Single changes in a minibinder against Cas2

The target was the CRISPR-associated endoribonuclease Cas2 from Spirosomataceae: MDKYYYLLMYDIGEDKRRTRLQKKLLKKEWCMLQYSVYIKYTNMVDITAMLPKLTPLVKEQEHDSLFYTRVHLSTLIDSPFASKLGQYLSEEIEQVFL

The starting design was a minibinder of 81 residues: METKKQKIAREMLEEQAETLRKFAKKTGFNVPPYIKSFSELVRVAKELLRQSKTRRKYRLARLFVAVFIGEQQYLEKVLEQ

Predicted structure:
């Protein structure tokens, strides 16, 4: 399966649900780029398995939201995420490409 | 015939346009039903940012603009080769 960088962004108002969602992402090795913005180099199977675990924490009636998209690495380097991304790359093991 | 790079660019545009439409729906902002280029995607995202009136909406709109600009720049380079 092809791997991509997936950027996940959320806005959850209630503290307990927000903390719960963050813990689930960290347990699955997502890296925080900034508050409520996470990245992972993974495939679509992993994303598809993850989403059902996150969506119960997203309450539309509370105006919560969660979005994700594929991105290329250059998008993150030339953005407000750049310093955190540099830390992520320097602290992580080699990518699948090795 | 569409090249592999052109196919990827088209798929990325379609995915990101749909994501923007889902976000815009939550904010009441009207997004064109068909977005035909990354230049248009960026322009629509910037207008959504300009119209954002709450901190929650402004923060997410700002992230979409940054992401779409970066993806536009990447794909323009790749498609020029």
């Amino acid at each position: 399966m092809d791997k991509y960088y997936y950027l996940l962004m959320y806005d959850i108002g209630e503290d307990k649900r927000r903390t719960r969602l963050q813990k689930k992402l960290l347990k699955k090795e997502w890296c925080m780029l900034q508050y409520s913005v996470y990245i992972k180099y993974t495939n679509m199977v992993d994303i598809t398995a993850m989403l059902p675990k996150l969506t119960p924490l997203v309450k539309e009636q509370e105006h919560d939201s969660l979005f994700y998209t594929r991105v290329h690495l250059s998008t993150l380097i030339d953005s407000p995420f750049a310093s955190k991304l540099g830390q992520y790359l320097s602290e992580e093991i080699e990518q699948v490409f090795l | 015939m569409e090249t592999k790079k052109q196919k990827i660019a088209r798929e990325m545009l379609e995915e990101q346009a749909e994501t923007l439409r889902k976000f815009a729906k939550k904010t009441g902002f009207n997004v064109p039903p068909y977005i035909k280029s990354f230049s248009e995607l960026v322009r629509v995202a910037k207008e959504l940012l300009r119209q954002s009136k709450t901190r929650r909406k402004y923060r997410l709109a700002r992230l979409f603009v940054a992401v779409f600009i970066g993806e536009q720049q990447y794909l323009e380079k790749v498609l020029e080769q």

The site on Cas2 centred on strands carrying the hydrophobic Met9, Val37 and Phe67. Around them lay the acidic Asp11, Glu60 and Asp64 and a mixed stretch running from Arg70 to Asp78. The binder covered this surface with its first and third helices. All structures and effects on binding described here came from computed models of the complex, not from measurement. Each mutant was made from, and compared with, the best design so far, called the reference.

The first change, Y74F in helix 3, left predicted affinity about the same. Phenylalanine lay against target His72 as tyrosine had, suggesting that the hydroxyl added little in this design. Some packing by binder Met12 and Glu71 was lost, and tyrosine was retained.

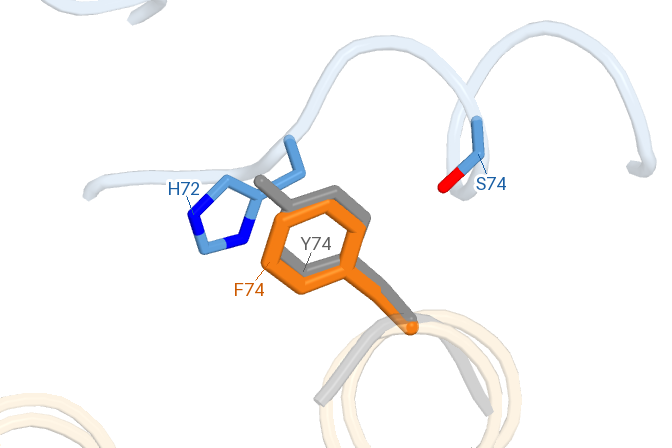
Y74F beside target His72 and Ser74, with the old side chain gray, the new one orange and target residues blue. These views use one predicted model apiece and draw its polar contacts as dashes; only those that persist from model to model count as bonds in the text.

Q16E, in helix 1, was predicted to weaken binding greatly. Binder Gln16 had only grazed target Thr69 and Arg70, yet the mutant could not be placed reliably on Cas2. Even near an arginine, a carboxylate may have been too costly to draw out of water.

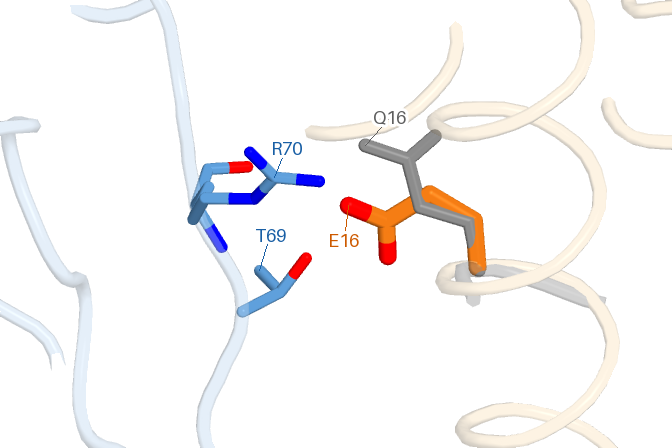
Q16E laid onto the reference pose, near target Thr69 and Arg70.

With V67L, in helix 3, predicted affinity increased. Valine had scarcely reached target Leu7, Thr69, Val71 and Thr75, whereas leucine packed against Leu7 and Val71. Its extra carbon probably filled a hydrophobic gap. Helix 1 also gained packing, with binder Met12 meeting target Val71 and binder Gln16 meeting target Thr69. This mutant became the reference.

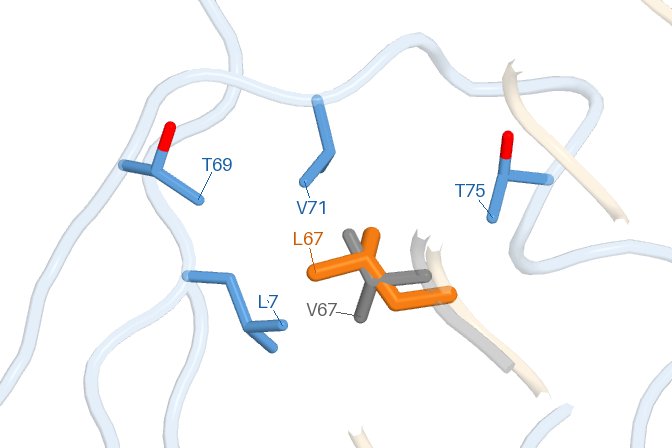
V67L among target Leu7, Thr69, Val71 and Thr75.

Q73R, further along helix 3, was predicted to boost binding. Glutamine had made no lasting contact, and arginine only brushed target Asp78. The neighbouring binder Tyr74, however, now packed against target Ser74 and Thr75 and hydrogen-bonded to Asp78, while binder Glu71 gave up some contact with target His72. Attraction between opposite charges may have drawn this end of the helix into place. The reference now carried both V67L and Q73R.

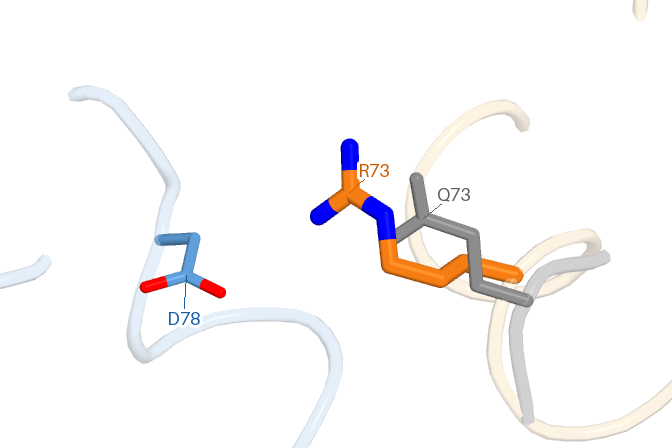
Q73R and target Asp78.

M12L, in helix 1, sharply decreased predicted affinity. Methionine had stretched across target Arg70, Val71 and His72, and leucine gave no dependable model of the complex. Although similarly hydrophobic, the shorter, branched side chain presumably could not follow the same surface.

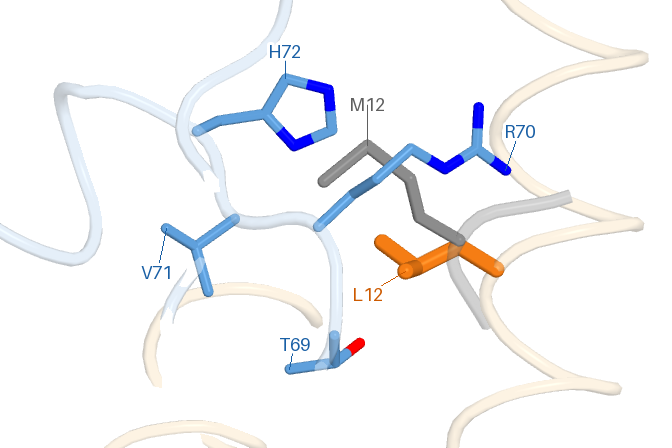
M12L with target Thr69, Arg70, Val71 and His72.

The helix 3 change F64M was predicted to diminish binding substantially. The ring had bridged target Met9 and Phe67, but methionine kept only Phe67. Binder Met12 also lost packing, and a salt bridge from binder Glu11 to target Arg70 disappeared. Despite new contacts elsewhere, a flexible chain seemed a poor substitute for a broad, rigid ring on these strands.

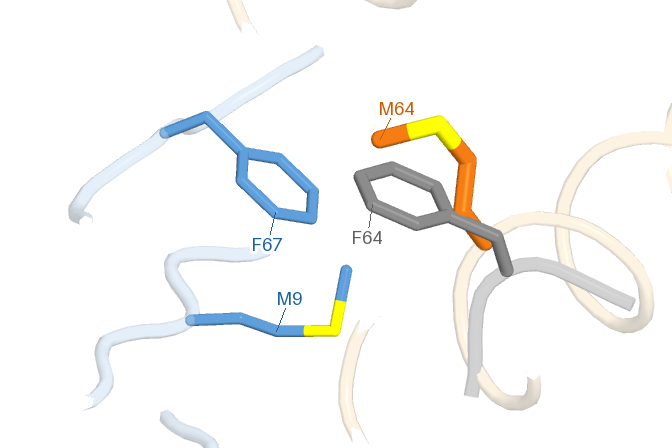
F64M beside target Met9 and Phe67.

E71Q, in helix 3, made little difference to predicted binding. Like glutamate, glutamine packed against target Val71 and Thr75 and hydrogen-bonded to Thr75 and the His72 backbone, so the charge appeared dispensable. Bonds from the binder backbone to target Thr75 were lost, while binder Thr19 gained one to the backbone of target Tyr68. The reference kept glutamate.

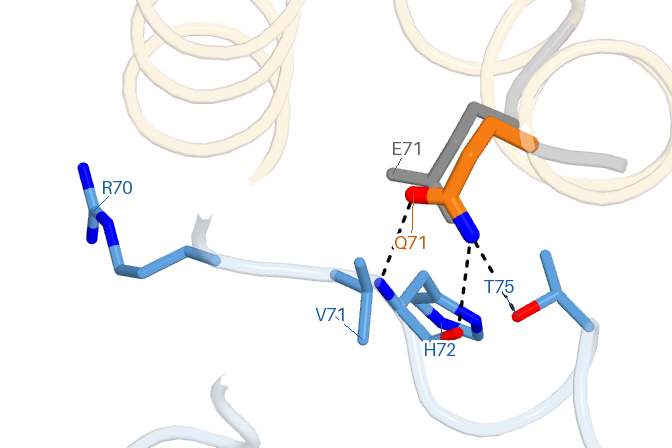
E71Q with target Arg70, Val71, His72 and Thr75.

At the same position, E71I was predicted to weaken binding severely. No convincing bound arrangement emerged. The isoleucine side chain cannot form the hydrogen bonds that glutamate had made to target His72 and Thr75, which probably contributed to the loss.

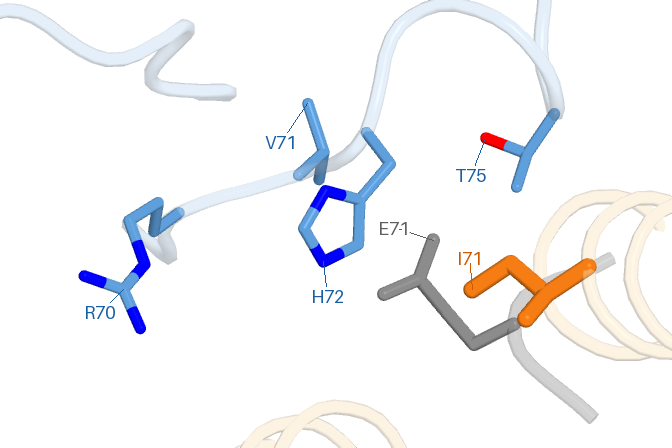
E71I near target Arg70, Val71, His72 and Thr75.

R73T brought a large decrease in predicted affinity, and the binder's placement became uncertain. Threonine lacks the length and charge with which arginine had approached target Asp78, and its branching next to the backbone suits helices poorly. Either could have mattered, although so light a contact hardly explained the size of the effect.

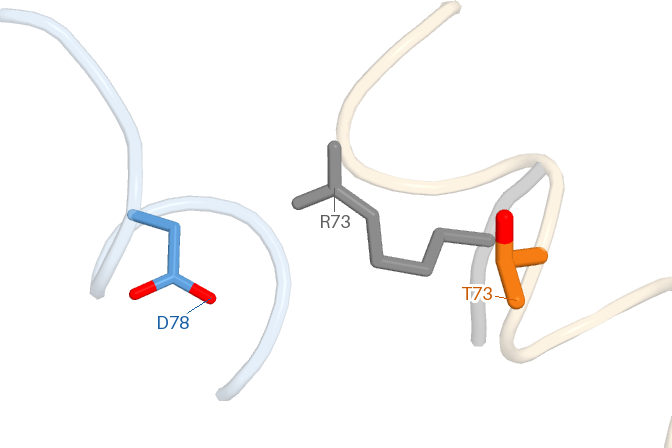
R73T laid onto the reference pose, with target Asp78.

K26H, in helix 1, was predicted to diminish binding. Lysine had formed a salt bridge with target Glu60, hydrogen-bonded to the Asp64 backbone and rested against Ser65 and Phe67. Histidine kept only a glancing contact with Glu60. Binder Leu63 and Tyr74 also lost some packing, although binder Glu71 regained contacts with target His72. A short, mostly neutral ring apparently could not replace a long chain with a charged tip.

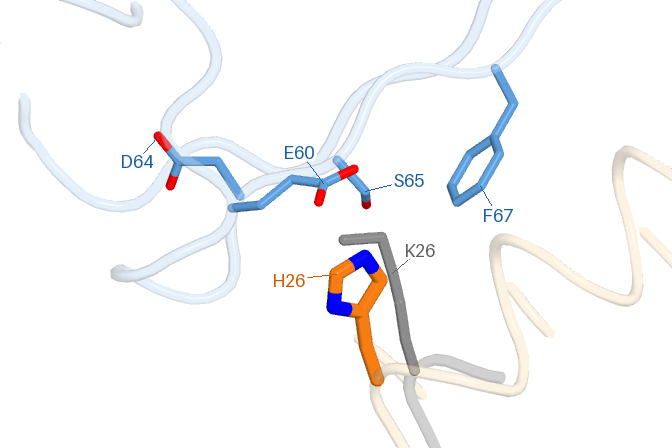
K26H among target Glu60, Asp64, Ser65 and Phe67.

With L60A, in helix 3, predicted affinity fell steeply. Leucine had packed against target Asp11, and the mutant had no well-defined position on Cas2. Trimming the side chain to a methyl group probably left a gap at the interface.

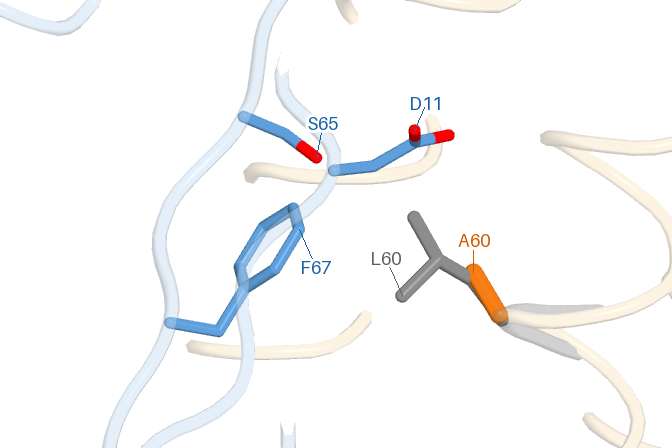
L60A with target Asp11, Ser65 and Phe67.

G70A, also in helix 3, was predicted to weaken binding greatly. The glycine backbone had hydrogen-bonded to target Thr75, and alanine yielded no reliable complex. Alanine usually stabilizes a helix relative to glycine, but here even a methyl group may have prevented close approach to the target.

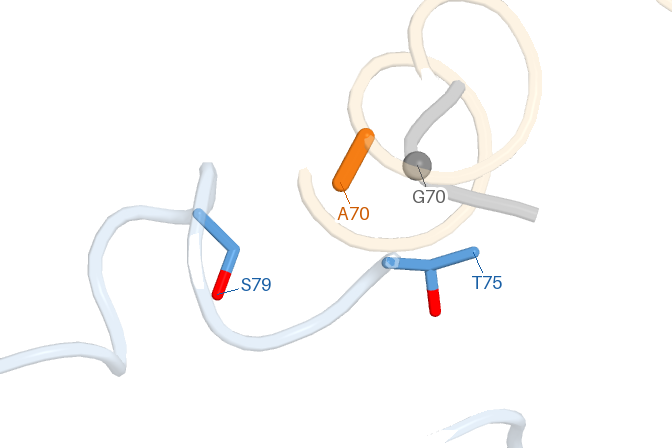
G70A beside target Thr75 and Ser79.

L60I lowered predicted affinity by a wide margin. Isoleucine still packed against target Asp11, so the local contacts did not explain the result. Further along the helix, binder Tyr74 lost its hold on target Ser74, Thr75 and Asp78, hinting that the different branching had shifted the helix. Taken with L60A, this suggested that shape mattered as well as size.

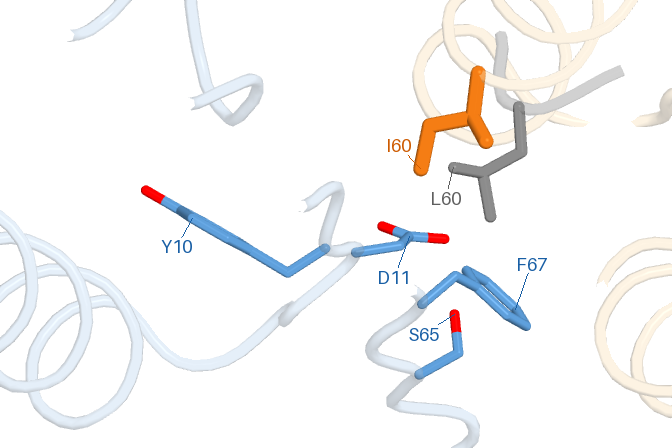
L60I with target Tyr10, Asp11, Ser65 and Phe67.

E71M was predicted to diminish binding drastically, and the complex could not be modelled with confidence. Methionine is unbranched and roughly as long as glutamate, but lacks the polar end that had engaged target His72 and Thr75. As with isoleucine, hydrophobic packing alone seemed insufficient.

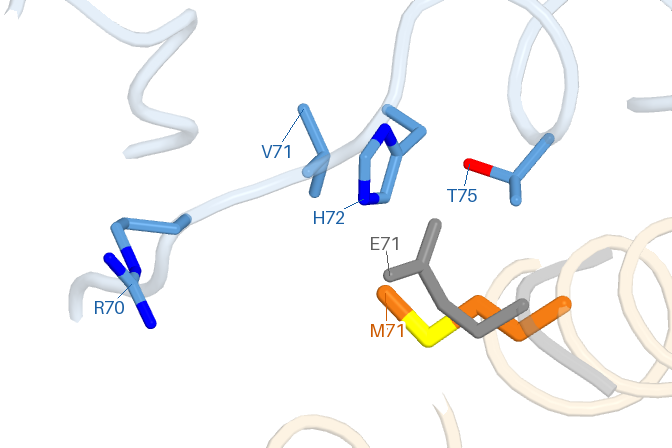
E71M beside target Arg70, Val71, His72 and Thr75.

The charge reversal E15K, in helix 1, caused a large drop in predicted affinity. Glutamate had formed a salt bridge with target Arg70, and the mutant found no settled placement. Lysine presumably turned that attraction into repulsion.

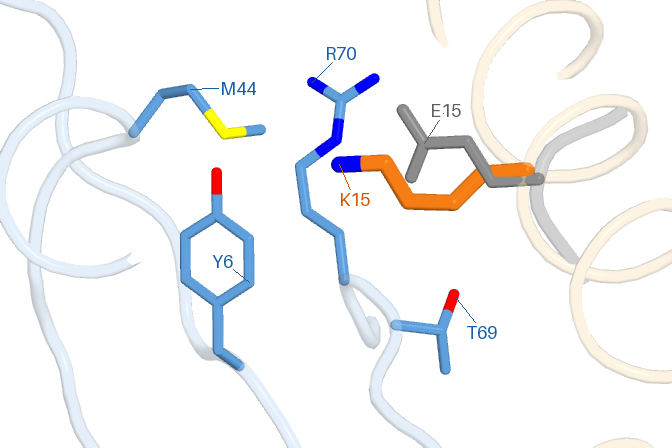
E15K laid onto the reference pose, with target Tyr6, Met44, Thr69 and Arg70.

R73A was predicted to weaken binding considerably. The light contact with target Asp78 vanished, and distant contacts were rearranged. Binder Glu11 lost its salt bridge to target Arg70, while binder Arg56 lost hydrogen bonds to the backbones of target Asp11 and Glu62 and came near the like-charged target Arg18. New contacts from binder Thr19 and Lys22 did not compensate. Because alanine suits helices well, the loss of arginine's charge and reach was the likelier explanation common to R73A and R73T.

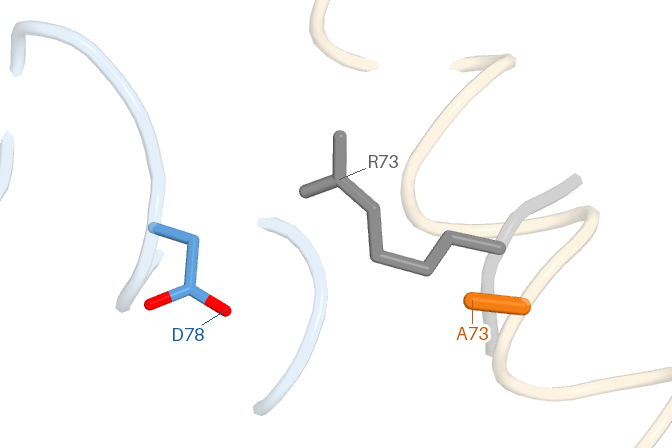
R73A and target Asp78.

With Q16L, predicted affinity decreased sharply. In the current reference, binder Gln16 packed against target Thr69 and hydrogen-bonded to the Arg70 backbone, whereas leucine gave no trustworthy complex. Neither leucine nor the charged glutamate tried earlier can donate a side-chain hydrogen bond, which suggested a need for the amide.

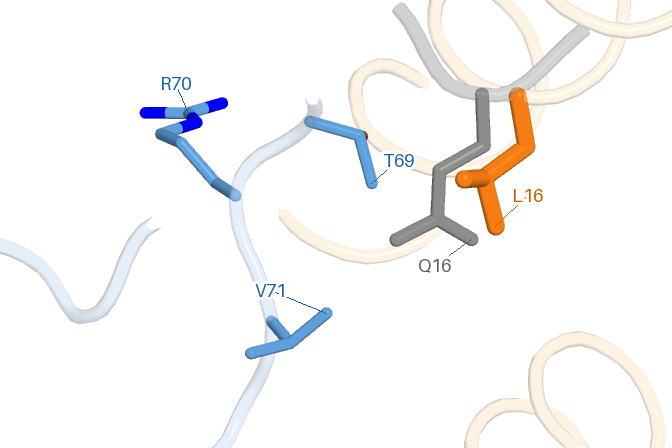
Q16L near target Thr69, Arg70 and Val71.

E71N was predicted to diminish binding greatly. Asparagine kept a hydrogen bond to target Thr75 but lost the bond to the His72 backbone and the packing against Val71 and Thr75. Binder Gly70, Tyr74 and Leu75 lost contacts as well. Since glutamine, one carbon longer, had been tolerated, the position appeared to require length together with polarity.

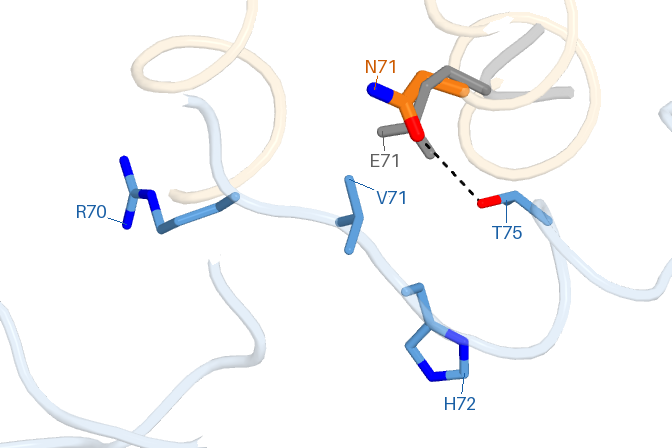
E71N with target Arg70, Val71, His72 and Thr75.

The best design combined V67L and Q73R and had a confidently modelled interface. Its predicted binding was far stronger than that of the starting design, and its sequence was: METKKQKIAREMLEEQAETLRKFAKKTGFNVPPYIKSFSELVRVAKELLRQSKTRRKYRLARLFVALFIGEQRYLEKVLEQ

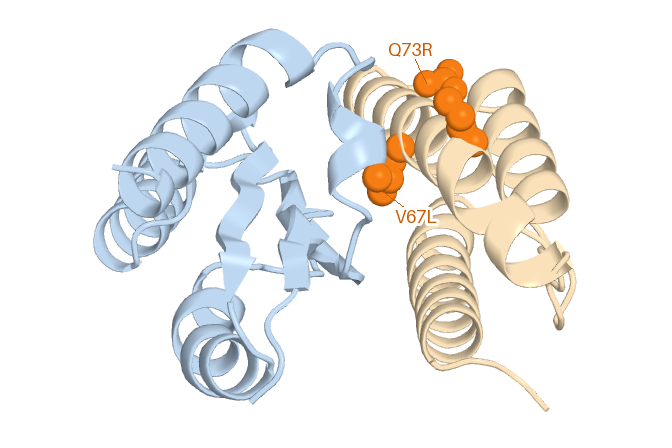
The final complex, with Cas2 pale blue, the binder pale orange and the changed side chains, Leu67 and Arg73, as orange spheres.

Overall, the predictions favored a closely fitted hydrophobic centre on helix 3. Binder Leu67 reached target Leu7 and Val71, the aromatic binder Phe64 spanned target Met9 and Phe67, and binder Leu60 was preferred to both alanine and isoleucine. Against the target stretch from Thr69 to Thr75, they favored a binder with a flexible methionine at position 12, an amide at 16, glycine at 70 and a long polar side chain, glutamate or glutamine, at 71.

Around this centre they favored complementary charges: binder Glu15 against target Arg70, binder Lys26 against target Glu60, and binder Arg73 near target Asp78. Binder Phe23, Arg56, Arg59 and Leu63 also contributed contacts but were never varied. By these predictions, the changes to avoid were removing or reversing the paired charges, replacing hydrogen-bonding side chains with hydrophobic ones, adding bulk at the glycine, and shortening or reshaping side chains that already fitted the target.